User: How can an antibody grip a surface where exposed greasy side chains lie among polar groups that water already satisfies? That is the problem at this site on human serine/arginine-rich splicing factor 11 (SRSF11).

The target sequence is: EVIQVTNVSPSASSEQMRTLFGFLGKIDELRLFPPDDSPLPVSSRVCFVKFHDPDSAVVAQHLTNTVFVDRALIVVPYAEG

The starting antibody Fv is: VH: QVQLVESGGGVVQPGRSLRLSCAASGFTFSRYAMHWVRQAPGKGLEWVAIISWFGINEFYADSVKGRFTISRDNSKNTLYLQMNGLRAEDTAVYYCAKDQYMAGFDYWGQGTLVTVSS VL: EIVLTQSPDFQSVTPKEKVTITCRASQSIGSWLHWYQQKPDQSPKLLIKYASRSFSGVPSRFSGSGSGTDFTLTINSLEAEDAAAYYCHQQDRYPWTFGPGTKVDIK

Expert: It has to cover the nonpolar surface while replacing any hydrogen bonds it takes from water. All structures and binding changes here are computed from modelled interfaces rather than measured. Numbering runs sequentially along each chain, not by an antibody scheme.

User: What does light glutamine 91 to histidine do?

Expert: It is predicted to diminish binding. Light Gln91, in CDR-L3, has no steady target contact, and the histidine design cannot be placed reliably, so contacts do not explain the loss. The parent sequence, meaning the best so far, stays unchanged.

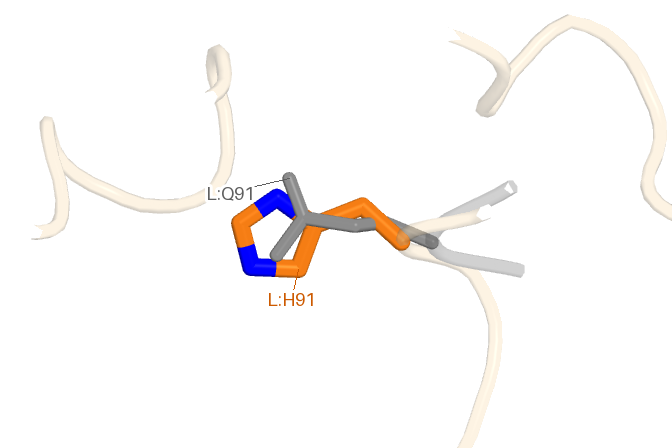
Light glutamine 91 to histidine, old side chain gray and new orange, with no target residue (blue elsewhere) near enough to draw. Dashes in these pictures mark polar contacts in a single prediction; only those that persist from model to model count as bonds in the text.

User: And heavy methionine 102 to glutamine?

Expert: Predicted affinity decreases. From CDR-H3, methionine lies against target Gln16, Thr19, Leu20, Phe23 and Phe68, whereas glutamine leaves the binding geometry uncertain. The two are similar in length, so a polar amide probably suits this largely greasy patch poorly. Methionine stays.

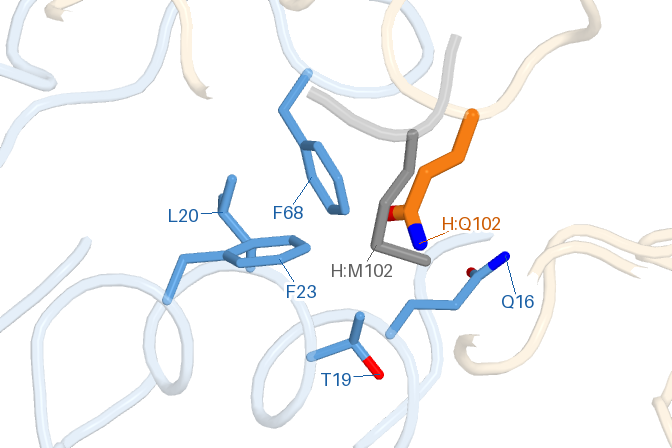
Heavy methionine 102 to glutamine, with target Gln16, Thr19, Leu20, Phe23 and Phe68.

User: What about light glutamine 91 to tyrosine?

Expert: This is predicted to boost binding, and it joins the parent sequence. Tyrosine only grazes target Gln16, Thr19 and Phe23, but its neighbours adjust. Light Trp32 trades its hydrogen bond with target Gln16 for one to the Ser11 backbone and meets Ala12, while the backbone of light Asp92 bonds to target Gln16. The benefit may therefore be indirect.

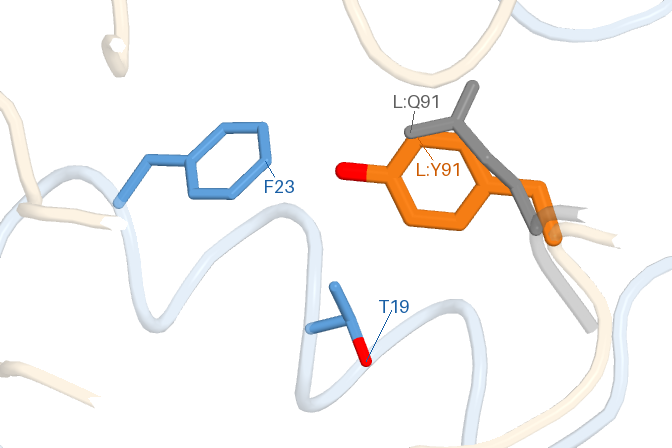
Light glutamine 91 to tyrosine, with target Thr19 and Phe23.

User: How does heavy isoleucine 56 to tryptophan fare?

Expert: Predicted affinity is about the same, so isoleucine stays. In CDR-H2, it skims target Gly25 and Lys26, whereas tryptophan rests on Gly25 and Ser56. Heavy Asn57 reaches target Lys26 and light Arg93 reaches target Glu15, but heavy Trp53 leaves target Val59. The gains and losses may cancel.

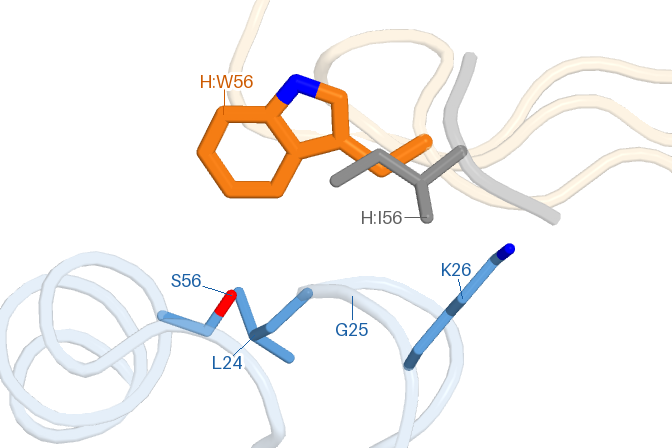
Heavy isoleucine 56 to tryptophan, with target Leu24, Gly25, Lys26 and Ser56.

User: What follows from light tyrosine 50 to glutamate?

Expert: The design is predicted to bind far worse, and tyrosine is kept. This CDR-L2 residue covers target Val69 and hydrogen bonds to its backbone. Glutamate yields no dependable arrangement, but it plausibly loses that cover and brings a negative charge near target Asp70.

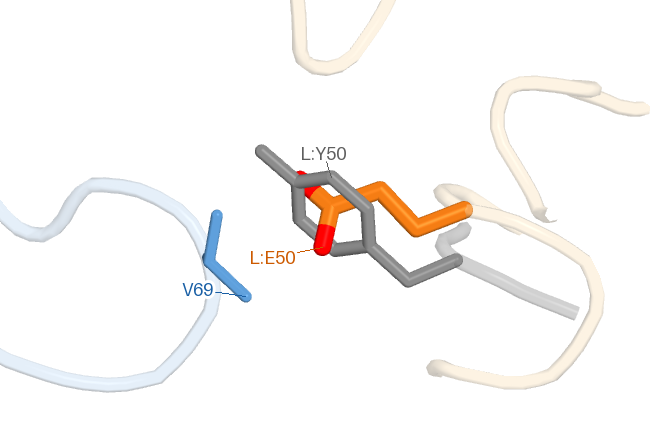
Light tyrosine 50 to glutamate, with target Val69.

User: And light aspartate 92 to tryptophan?

Expert: It is expected to enhance affinity and is carried forward. Aspartate's side-chain hydrogen bond to target Gln16 goes, but the backbone bond survives, and the indole lies against target Ser13 and Gln16. Light Arg93 also gains packing and a salt bridge with target Glu15. Broader coverage may help, as may removing a negative charge beside that arginine.

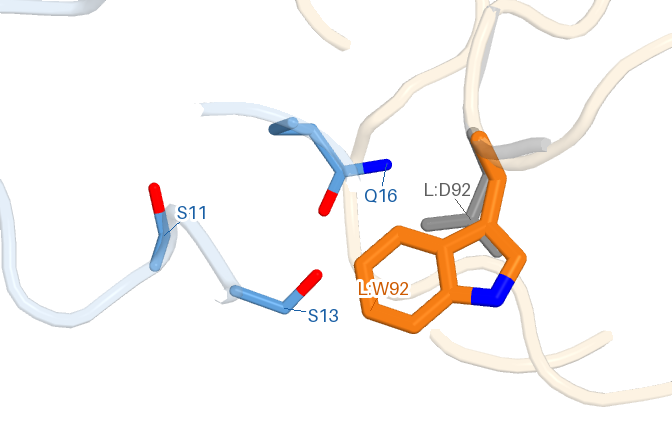
Light aspartate 92 to tryptophan, with target Ser11, Ser13 and Gln16.

User: What does light tyrosine 91 to asparagine do?

Expert: Predicted binding holds roughly level, so the parent sequence keeps tyrosine. Of tyrosine's faint contacts, asparagine retains only target Gln16. Light Tyr94 meets target Thr19 and heavy Arg31 meets target Val59, while heavy Trp53, Phe54 and Ile56 lose some packing. An aromatic ring seems unnecessary at light 91.

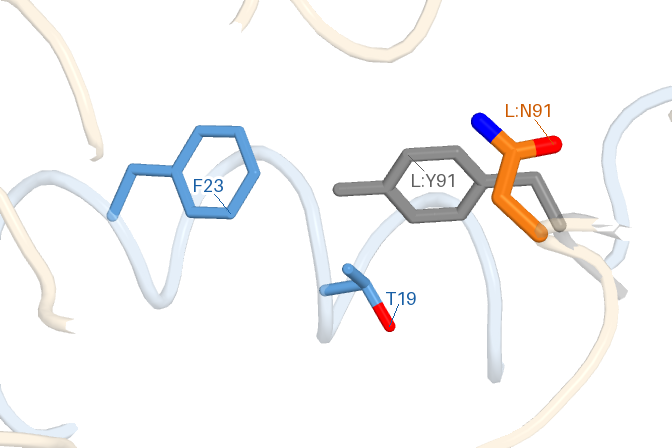
Light tyrosine 91 to asparagine, with target Thr19 and Phe23.

User: How about heavy phenylalanine 59 to isoleucine?

Expert: Expected affinity is essentially unchanged. Neither side chain at this CDR-H2 position touches the target consistently, and losing the contacts of heavy Ile56 with target Gly25 and light Arg53 with target Asp70 appears to cost little. Phenylalanine remains in the parent sequence.

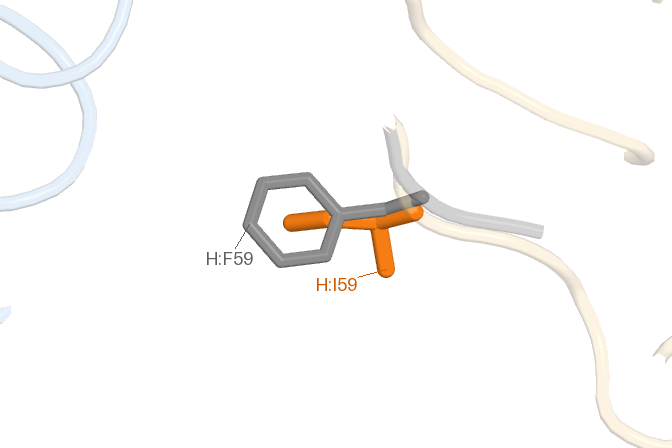
Heavy phenylalanine 59 to isoleucine, with no target residue close enough to show.

User: And light tryptophan 92 to leucine?

Expert: That is predicted to destabilize the complex severely, so tryptophan stays. It covers target Ser13 and Gln16, with a backbone hydrogen bond to the latter, whereas the leucine design has no trustworthy placement. Hydrophobicity alone seems insufficient: a flat indole may fit this polar surface where a branched aliphatic group does not.

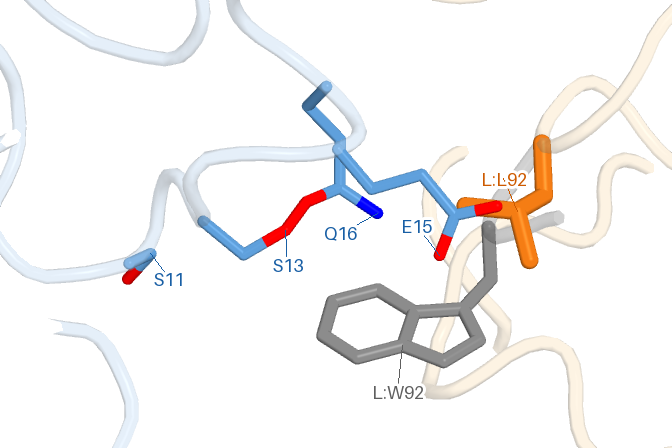
Light tryptophan 92 to leucine, with target Ser11, Ser13, Glu15 and Gln16.

User: What happens with heavy phenylalanine 59 to tryptophan?

Expert: Predicted affinity increases, and the mutation enters the parent sequence. Phenylalanine has no lasting contact, and the larger ring just brushes target Gly22. With no changes elsewhere, so faint a contact hardly explains the gain.

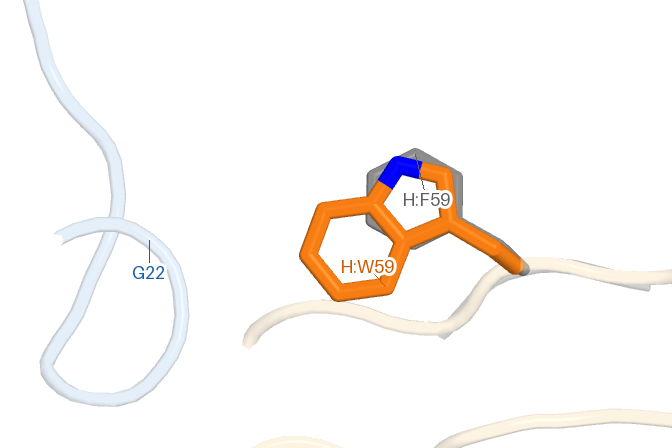
Heavy phenylalanine 59 to tryptophan, with target Gly22.

User: What about heavy tyrosine 101 to valine?

Expert: It is expected to reduce affinity, so tyrosine remains. This CDR-H3 ring spans target Leu20, Leu63 and Thr66, while valine reaches only Thr66. Light Tyr50 also loses its hydrogen bond to target Val69, and heavy Arg31 and Ile56 lose packing. Valine is probably too short to cover the leucines.

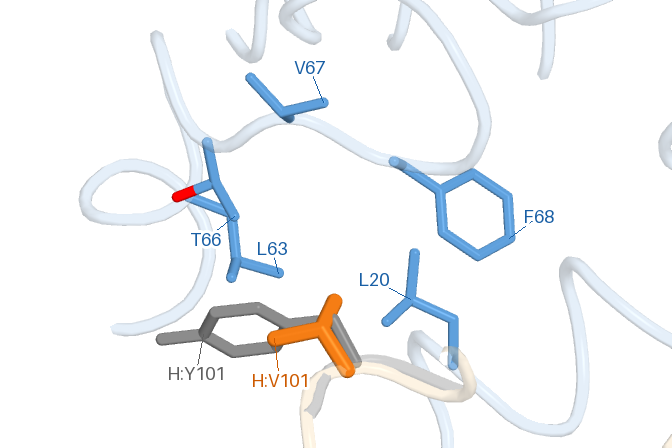
Heavy tyrosine 101 to valine, with target Leu20, Leu63, Thr66, Val67 and Phe68.

User: How does heavy tryptophan 53 to leucine fare?

Expert: This design is predicted to bind worse and is set aside. From CDR-H2, tryptophan contacts target Phe23, Leu24, Val59 and Leu63. Leucine keeps only Phe23, including the hydrogen bond between their backbones, and heavy Arg31 stops packing against target His62. Poorer coverage of the hydrophobic patch is a plausible cause.

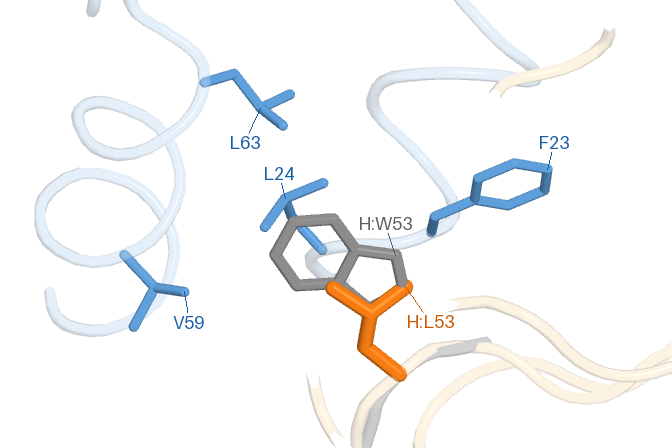
Heavy tryptophan 53 to leucine, with target Phe23, Leu24, Val59 and Leu63.

User: And heavy tryptophan 53 to phenylalanine?

Expert: It is predicted to stabilize the complex slightly and is adopted. Phenylalanine preserves the backbone hydrogen bond and sits against target Phe23 and Leu24, giving up Val59 and Leu63. Those two contacts thus look dispensable, and leucine's shortfall more likely reflects losing the aromatic ring or target Leu24.

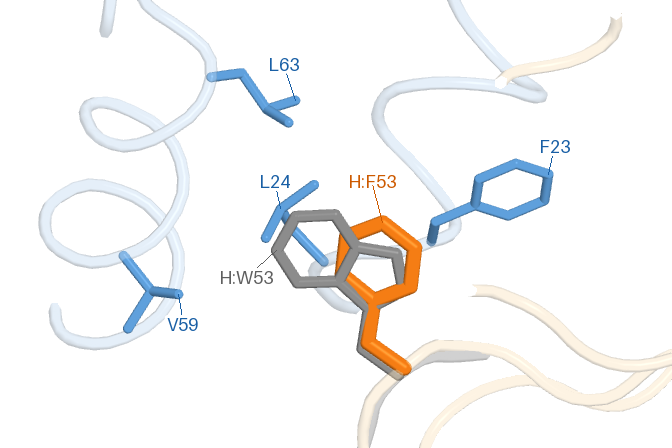
Heavy tryptophan 53 to phenylalanine, with target Phe23, Leu24, Val59 and Leu63.

User: What does light tryptophan 32 to glutamine do?

Expert: Predicted affinity decreases, so tryptophan is retained. In CDR-L1, it hydrogen bonds to the target Ser11 backbone and contacts Ala12, Gln16, Phe68 and Val69. Glutamine touches and bonds to Gln16 alone. Light Trp92 loses its backbone bond and light Arg53 leaves target Asp70, though heavy Ile56 gains target Lys26. An amide apparently cannot replace a ring bridging separate stretches of the target.

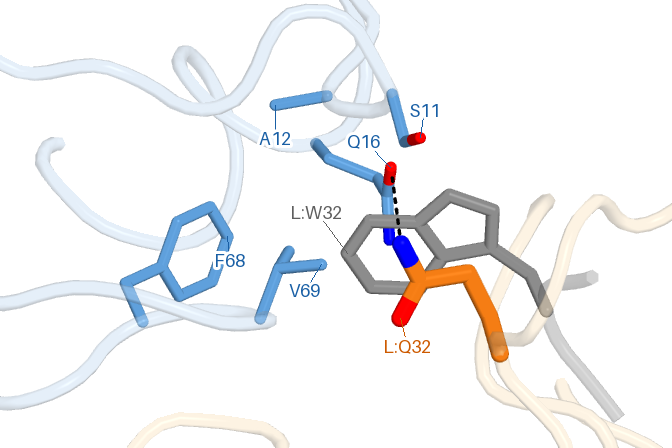
Light tryptophan 32 to glutamine, with target Ser11, Ala12, Gln16, Phe68 and Val69.

User: Which design is best overall?

Expert: It combines light glutamine 91 to tyrosine, light aspartate 92 to tryptophan, heavy phenylalanine 59 to tryptophan and heavy tryptophan 53 to phenylalanine. It is predicted to bind far better than the start, with a confidently modelled interface.

Its sequence is: VH: QVQLVESGGGVVQPGRSLRLSCAASGFTFSRYAMHWVRQAPGKGLEWVAIISFFGINEWYADSVKGRFTISRDNSKNTLYLQMNGLRAEDTAVYYCAKDQYMAGFDYWGQGTLVTVSS VL: EIVLTQSPDFQSVTPKEKVTITCRASQSIGSWLHWYQQKPDQSPKLLIKYASRSFSGVPSRFSGSGSGTDFTLTINSLEAEDAAAYYCHQYWRYPWTFGPGTKVDIK

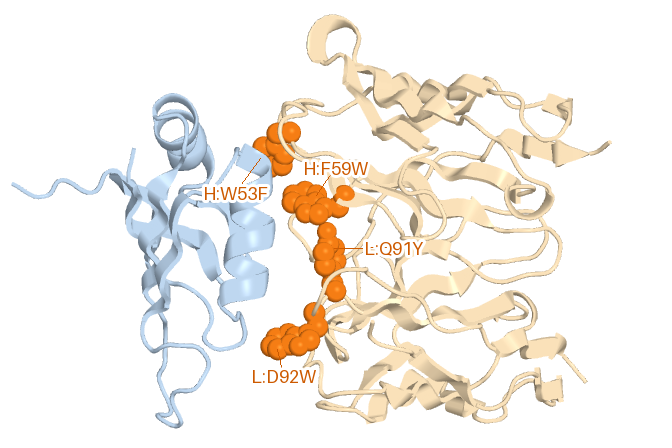
The whole final complex, target pale blue and binder pale orange, with side chains that differ from the start as orange spheres.

User: So what does this target want from a binder?

Expert: The predictions favor nonpolar cover over target Leu20, Phe23, Leu24 and Phe68, supplied by heavy Met102, heavy Tyr101 and an aromatic at heavy 53, where phenylalanine has a slight edge. Around target Val69, they favor rings that both pack and hydrogen bond to backbone, as light Trp32 and Tyr50 do. Over target Ser13 and Gln16 they favor light Trp92, with light Arg93 pairing with target Glu15.

At the fringe, they prefer tyrosine or asparagine at light 91 and tryptophan at heavy 59, for less clear reasons. They argue against glutamine at heavy 102 or light 32, histidine at light 91, and trading the rings at heavy 53 or 101 for smaller aliphatic groups. The largest predicted penalties fall on glutamate at light 50 and leucine at light 92.